How does a small protein grip a surface where oily and charged side chains lie side by side? Nonpolar groups favour burial, while charges and backbone groups need hydrogen-bonding partners if they lose their water. That is the problem posed by a patch of helix and strand on our target, a polymerase nucleotidyl transferase domain-containing protein from unclassified Thermoplasmatales.

Target sequence: MELIVKRAIRRKWVFENLQDHLRNIKAVALKLDESAKVFIFGSVAKSGYLLSSDIDILIVTDIAPEVVISSLWKEGFSDPFEFHVRNKQFAELYRKEYGLTEV

Starting minibinder, 78 residues: QRYRELKEKVREEAGGDISDEALEALFEAIKRLPPEFTIEQVLEEVRELVRDGGYFYTSRGWRAFLEVMREFKREAAQ

Predicted complex (target, then binder):
Amino acid sequence: MELIVKRAIRRKWVFENLQDHLRNIKAVALKLDESAKVFIFGSVAKSGYLLSSDIDILIVTDIAPEVVISSLWKEGFSDPFEFHVRNKQFAELYRKEYGLTEV
Amino acid sequence: QRYRELKEKVREEAGGDISDEALEALFEAIKRLPPEFTIEQVLEEVRELVRDGGYFYTSRGWRAFLEVMREFKREAAQ
């Protein structure tokens, strides 16, 4: 129970401060690859979300996924964020399937 | 052979959040390393193996890989 409450408090804080978190996520990505693009998609991008929702982030870069993800985790960007790391070719599949909002 | 069951367990836990190319590269790297391998050693070996843009995983897929490997290493240490 106590862990569930702590998780809910953290998720609420993240959702209430989402734009600041997105700005910082983009900053991490740009340090790794100055040409990287960052998008939000999924339920949060479509204006409908629950506190239990993941925050889906697409990072478009040629940098290896493990480098990007580990850097983001090191900076504290884990739950509720879900990171997708794709090159330009595969990022187009996301554009076709989802509504992408650039960060 | 040696790691086939672990690879399939990662595939199951990650679902579609790890590409077949990424999973194959990770386990090819593991086969080249001694049983005491670290994740950092696996990643260094993978960089020599991956050549195309079909290599990917999400943070969920990567977490699934790490959790399966952590359990494997814990059991091996007993």

Nothing here was measured; every structure and outcome is a computed prediction. Each trial makes substitutions in the binder, starting from the running best, and they carry forward only if the variant outperforms it.

Problem: Would you expect Y55R with F56Q to destabilise the complex?

Solution: Yes, a large destabilisation is predicted. In the binder's loop, Tyr55 lay against target Pro65 and hydrogen-bonded to Glu66, while Phe56 met target Arg86. The variant cannot be placed reliably, so lost aromatic surface is only a possible cause.

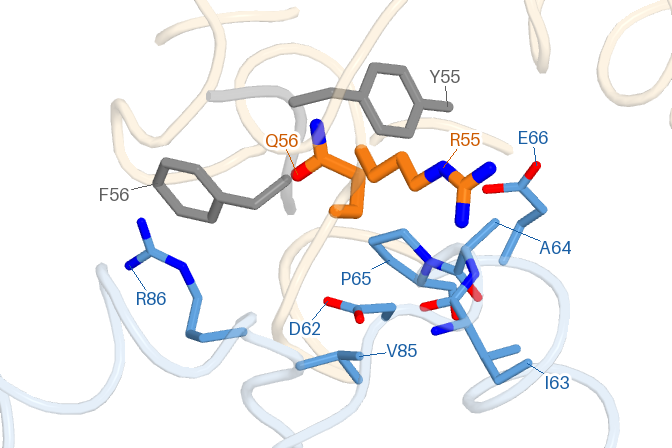
Y55R and F56Q overlaid on the earlier pose near target Pro65, Glu66 and Arg86, with old side chains gray, new ones orange and target residues blue. Each close-up shows one of several predicted models, with close polar atoms joined by dashes; the discussion ignores those that don't recur across predictions.

Problem: Assuming the Y55H, S59K variant were built, would it beat the running best?

Solution: Probably not; it is predicted to fall far short, with no dependable pose. Besides changing Tyr55, it replaces binder Ser59 in helix 4, which nestled against target Ile69, Trp73 and Phe83 and hydrogen-bonded to Glu82 and Phe83. Lysine may be too long for that space.

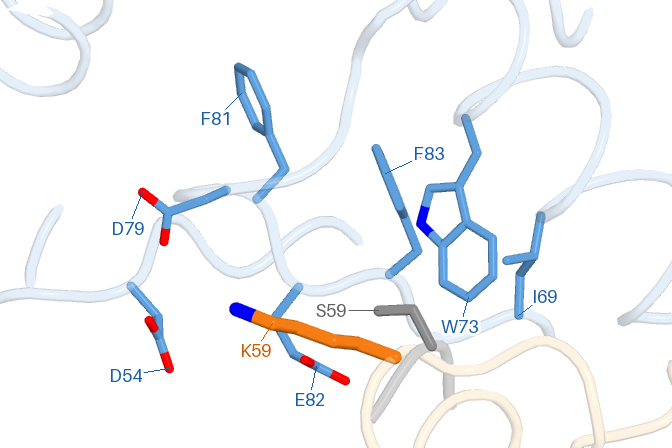
S59K overlaid on the earlier pose near target Ile69, Trp73, Glu82 and Phe83.

Problem: What consequence do Y57I and T58I have for binding?

Solution: Predicted binding becomes much weaker. In the binder's loop, Tyr57 covered target Pro65 and Ile69 and hydrogen-bonded to Glu66, while Thr58 bonded to target Glu82. The new arrangement is uncertain, but isoleucine can replace neither hydroxyl.

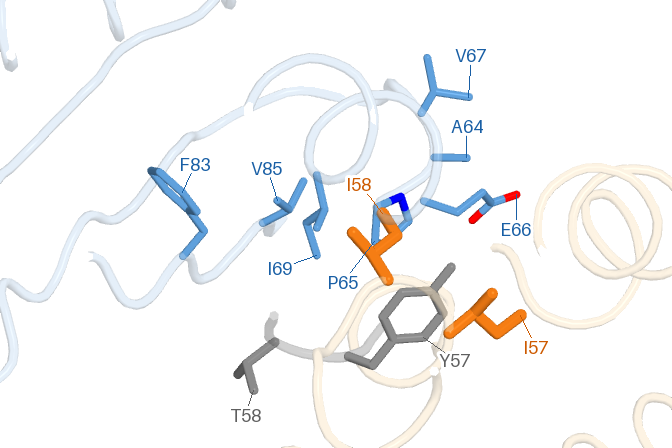
Y57I and T58I overlaid on the earlier pose near target Pro65, Glu66, Ile69 and Phe83.

Problem: Would you expect R47F with R63K to destabilise the complex?

Solution: Yes, the modelled complex is less stable. Binder Arg47 in helix 3 only grazed target Glu66 and Val67, and phenylalanine finds no lasting partner. Lys63 in helix 4 still meets target Trp73, but binder Ser59 loses its backbone bond to target Glu82.

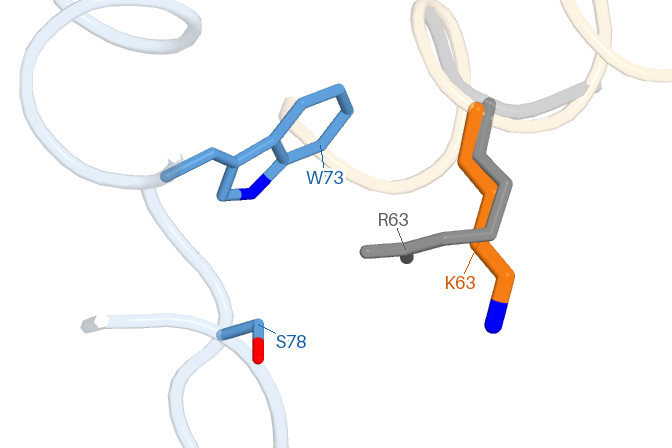
R63K beside target Trp73 and Ser78.

Problem: Would a variant carrying L43A and W62F beat the running best?

Solution: Most likely, yes, by a wide predicted margin, and it becomes the running best. Ala43 in helix 3 keeps leucine's contact with target Glu66 and adds Val67. Phe62 in helix 4 keeps tryptophan's contacts with target Glu66 and Trp73 and adds Ile69. Binder Ile39 and Val46 also reach the target helix, although Ser59 gives up some contacts. Smaller side chains may let the helices settle closer, but we cannot divide the credit.

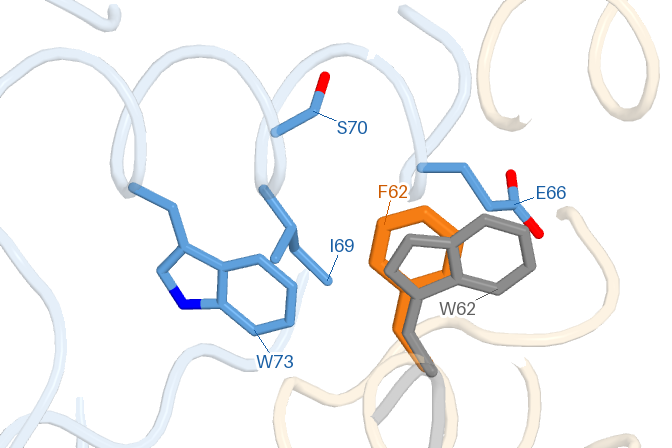
W62F among target Glu66, Ile69, Ser70 and Trp73.

Problem: How do S59E and R60Y affect binding?

Solution: Computed binding weakens greatly, and no reliable pose emerges. Binder Ser59 and Arg60 both made backbone hydrogen bonds to target Glu82. Adding a carboxylate while removing a positive charge plausibly suits this acidic neighbourhood poorly.

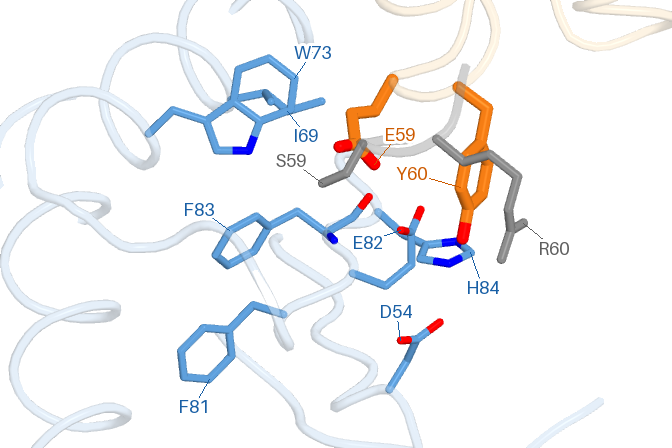
S59E and R60Y overlaid on the earlier pose near target Asp54, Glu82, Phe83 and His84.

Problem: Should G54P with F62W destabilise the complex?

Solution: Yes, severely, according to the prediction. Binder Gly54 skimmed target Pro65 and Glu66, whereas proline holds no contact and restricts the loop. Trp62 loses target Ile69, and binder Ala43 loses target Val67, as though the larger ring props the helices apart.

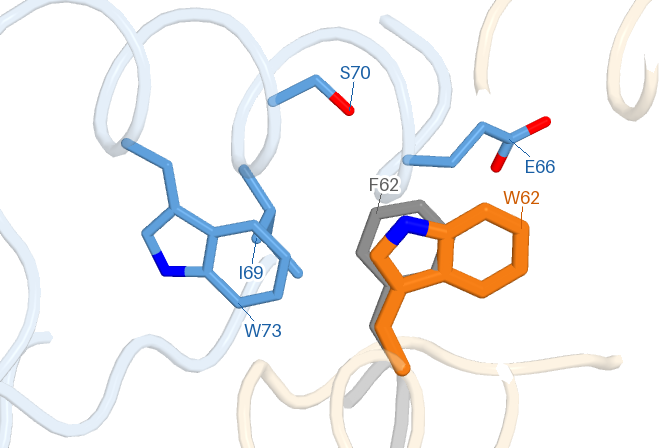
F62W among target Glu66, Ile69, Ser70 and Trp73.

Problem: If built, would the A43S, F62H variant beat the running best?

Solution: Probably not; its predicted binding is far poorer. Binder Ser43 gains a hydrogen bond to target Glu66 but loses Val67. His62 touches the same residues as phenylalanine, while binder Ile39 and Val46 disengage. Burying more polar groups here may cost more than the new bond repays.

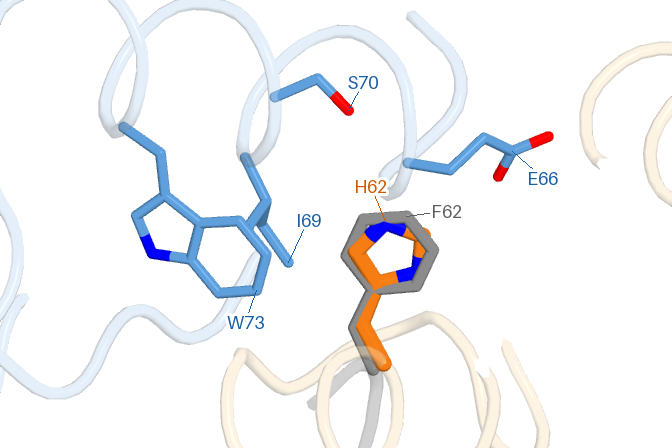
F62H among target Glu66, Ile69, Ser70 and Trp73.

Problem: What do G54Y and Y57M do to binding?

Solution: Binding is predicted to become much weaker. In the running best, binder Tyr57 lies against target Pro65 and Arg86 and pairs its backbone with Val85. Methionine retains all but Pro65, and binder Tyr54 gains no stable partner. Either the missing ring or the lost glycine flexibility could matter.

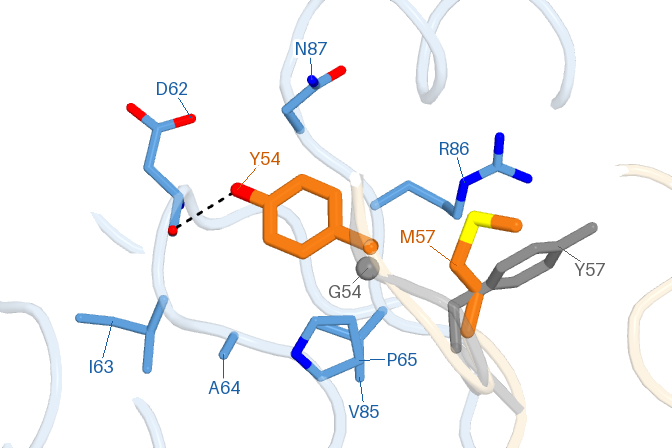
G54Y and Y57M near target Pro65, Val85 and Arg86.

Problem: Would you expect Y55G with S59A to destabilise the complex?

Solution: No, predicted stability stays about the same, so the running best stands. Binder Tyr55 offered only a backbone bond to target Glu66, which glycine merely brushes. Ala59 keeps the backbone bonds to target Glu82 and Phe83 and rests against Trp73 and Phe83. Neither the tyrosine ring nor the serine hydroxyl seems essential in this design.

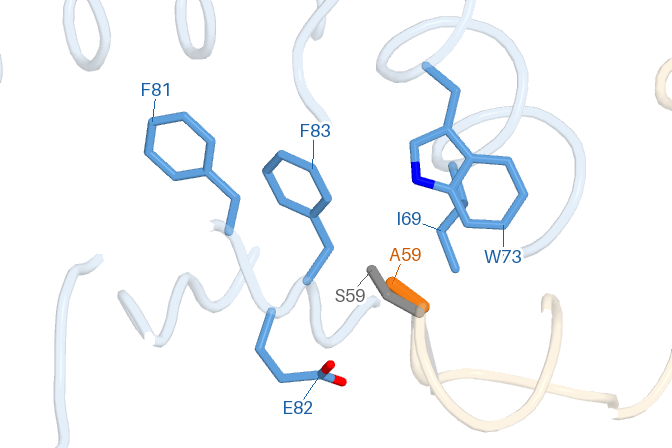
S59A near target Trp73, Glu82 and Phe83.

Problem: Would the Y55L, F62W variant outbind the running best?

Solution: Probably not; the prediction puts it far behind. Binder Leu55 loses the backbone bond to target Glu66, and Trp62 keeps Glu66 but leaves Ile69 and Trp73. Since glycine was tolerated at 55, suspicion falls again on tryptophan, though it is never tested alone.

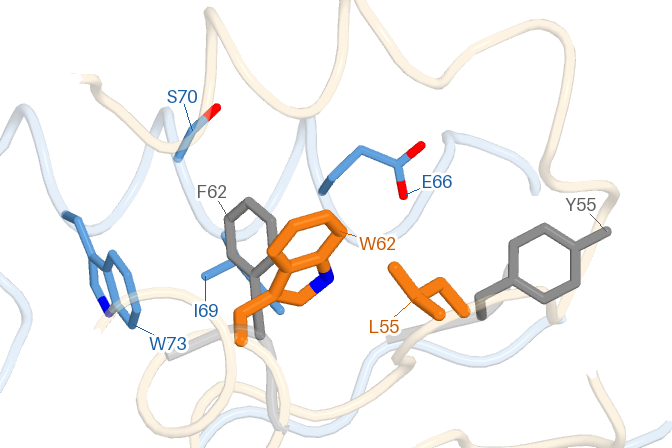
F62W and Y55L with target Glu66, Ile69, Ser70 and Trp73.

Problem: What consequence do V46T and Y57G have for binding?

Solution: Modelled binding drops sharply. Threonine at binder position 46 loses valine's contact with target Glu66. Gly57 preserves the backbone pairing with target Val85 but has no side chain for Pro65 or Arg86, suggesting that pairing alone is insufficient.

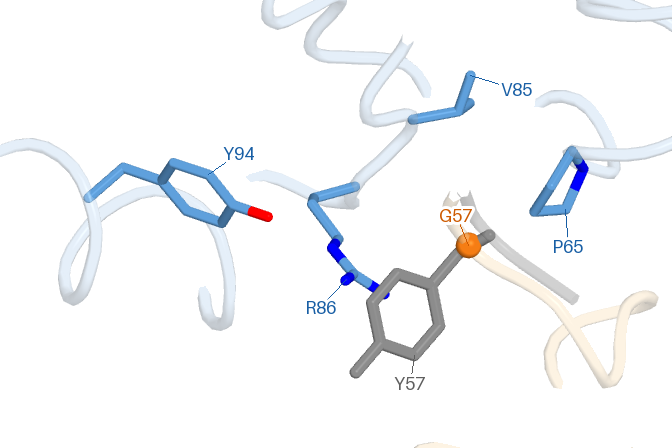
Y57G near target Pro65, Val85 and Arg86.

Problem: Do you expect Q1M with I39A to destabilise the complex?

Solution: No, it is predicted to be stabilised, and this variant becomes the running best. Binder position 1 stays clear of the target. Ala39 in helix 3 keeps target Trp73 but releases Ser70, while binder Glu40 now reaches target Ser70 and forms a salt bridge with Lys74. Trimming isoleucine may make room for its neighbour.

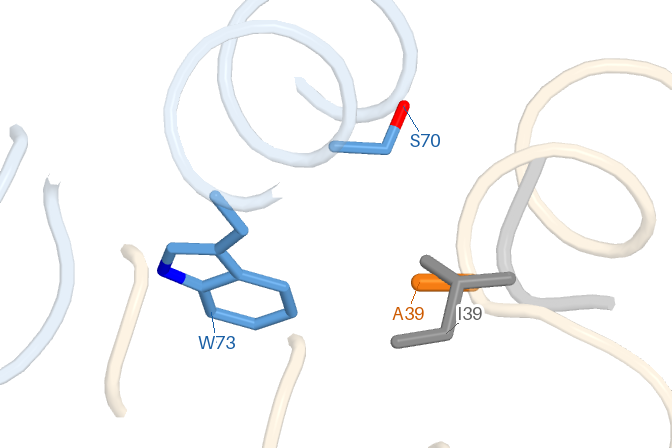
I39A beside target Ser70 and Trp73.

Problem: Assuming the Y55P, F56L variant were built, would it beat the running best?

Solution: Probably not; it is predicted to trail badly. Binder Tyr55 and Phe56 both made backbone bonds to target Glu66, and both bonds vanish. Proline has no amide hydrogen to donate, and leucine only grazes the target where phenylalanine lay against Glu66.

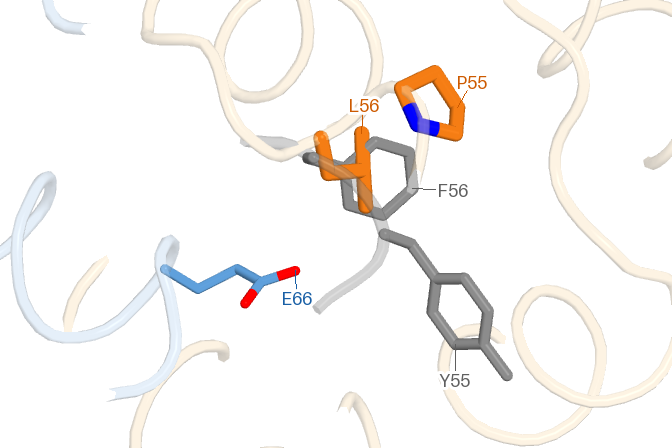
Y55P and F56L near target Glu66.

Problem: How does binding respond to A39H and R47I?

Solution: It becomes far weaker in the prediction. Binder Ala39 touched target Trp73, and Arg47 lay along target Ala64 and Val67; neither replacement holds a contact. The salt bridge from binder Glu40 to target Lys74 also disappears, suggesting that helix 3 has shifted.

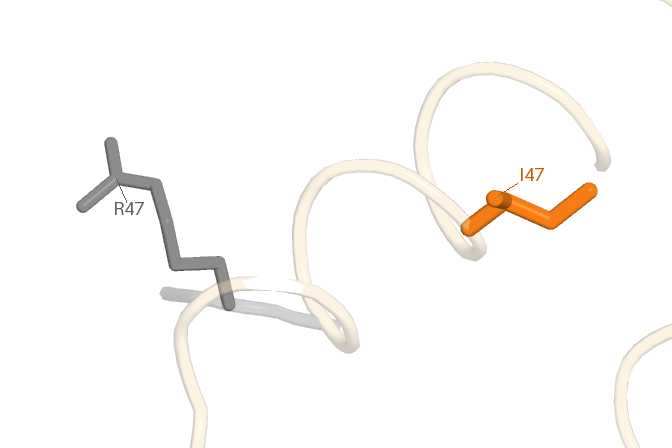
R47I, with the old binder overlaid on the new pose and no target residue close enough to draw.

Problem: Would you expect A39T with S59W to destabilise the complex?

Solution: Yes, the computed loss is large. Binder Thr39 trades target Trp73 for a hydrogen bond to Ser70. Trp59 spreads onto target Ile69 and Ser78 and keeps backbone bonds, but sacrifices serine's side-chain bonds. Touching more residues need not mean fitting better.

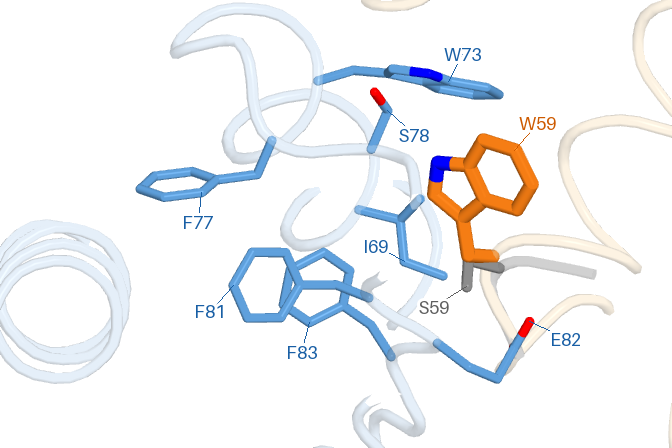
S59W among target Ile69, Trp73, Ser78, Glu82 and Phe83.

Problem: Would a variant with E40Q and G61R beat the running best?

Solution: Most likely, yes; predicted binding improves, and it becomes the running best. Binder Gln40 still lies against target Ser70 and Lys74, with a hydrogen bond replacing the salt bridge. Arg61, like glycine, has no lasting target contact. The contacts do not explain the gain, though arginine might steady helix 4, and a more positive binder might suit the nearby acids.

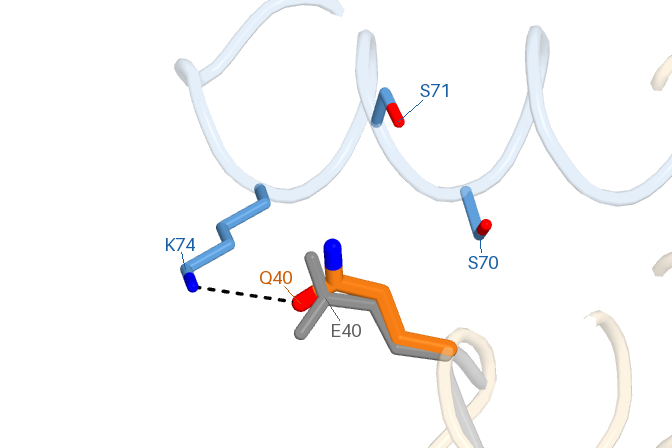
E40Q beside target Ser70, Ser71 and Lys74.

Problem: What consequence do G53P and R63N have for binding?

Solution: Predicted binding falls steeply. Binder Gly53 and its replacement both only skim the target, and Asn63 still meets target Trp73. Binder Ser59 exchanges its backbone bond to target Glu82 for other contacts. Loop strain or poorer coverage of Trp73 is possible, but the cause is unclear.

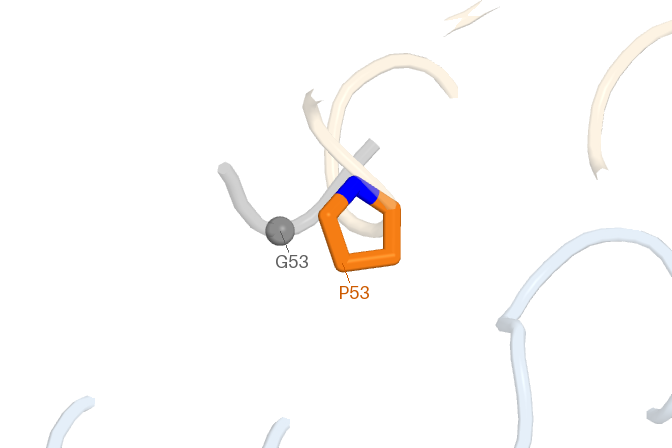
G53P, with the old binder overlaid on the new pose and no target residue close enough to draw.

Problem: Should R47D with L66V destabilise the complex?

Solution: Yes, the complex is predicted to be less stable. Binder Asp47 keeps target Val67 and adds Ala64, but brings negative charge near target Glu66. In helix 4, the shorter Val66 loses leucine's contact with target Trp73, and binder Gln40 also loses contacts. Either substitution could be responsible.

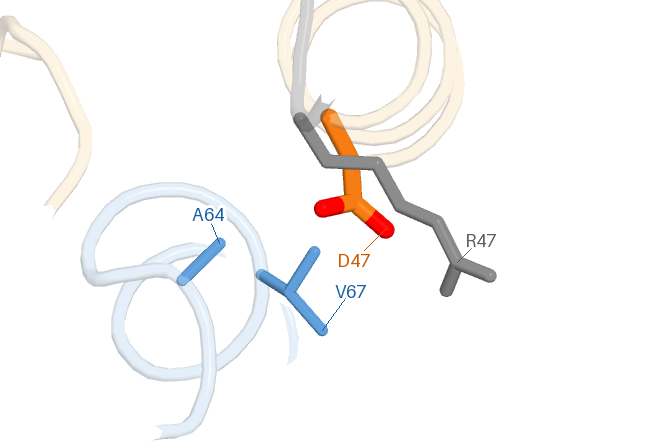
R47D beside target Ala64 and Val67.

The best design overall carries Q1M, I39A, E40Q, L43A, G61R and W62F. It is predicted to bind far better than the start, with a confidently modelled interface.

Final sequence: MRYRELKEKVREEAGGDISDEALEALFEAIKRLPPEFTAQQVAEEVRELVRDGGYFYTSRRFRAFLEVMREFKREAAQ

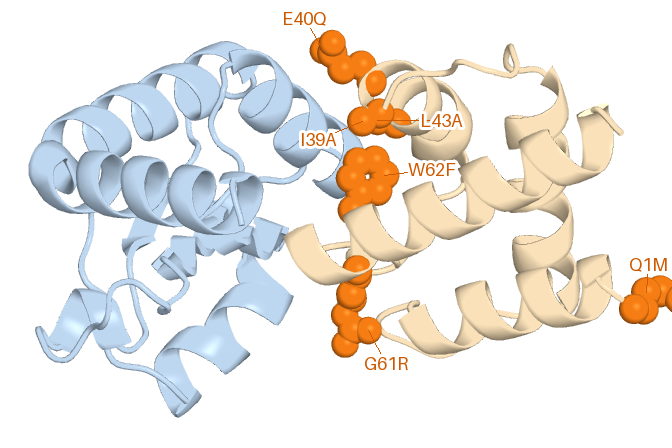
The final complex, with the target pale blue, the binder pale orange and side chains that differ from the start as orange spheres.

What does this target want? Because the substitutions came in pairs, each preference is an inference. Along the target helix, the predictions favour compact nonpolar side chains: binder Ala39, Ala43 and Val46, with Gln40 reaching target Lys74 and Arg47 lying along target Val67. They favour phenylalanine at binder position 62 against target Ile69 and Trp73, with binder Arg63 and Leu66 also covering Trp73.

Along the target strand, they favour binder Tyr57 between target Pro65 and Arg86, a small serine or alanine at 59 pairing its backbone with target Phe83, and binder Arg60 forming a salt bridge with target Asp54. They disfavour bulky or charged residues at binder position 59, tryptophan or histidine at 62, more polar residues at 39, 43 and 46, and proline in the loop at 53 to 55.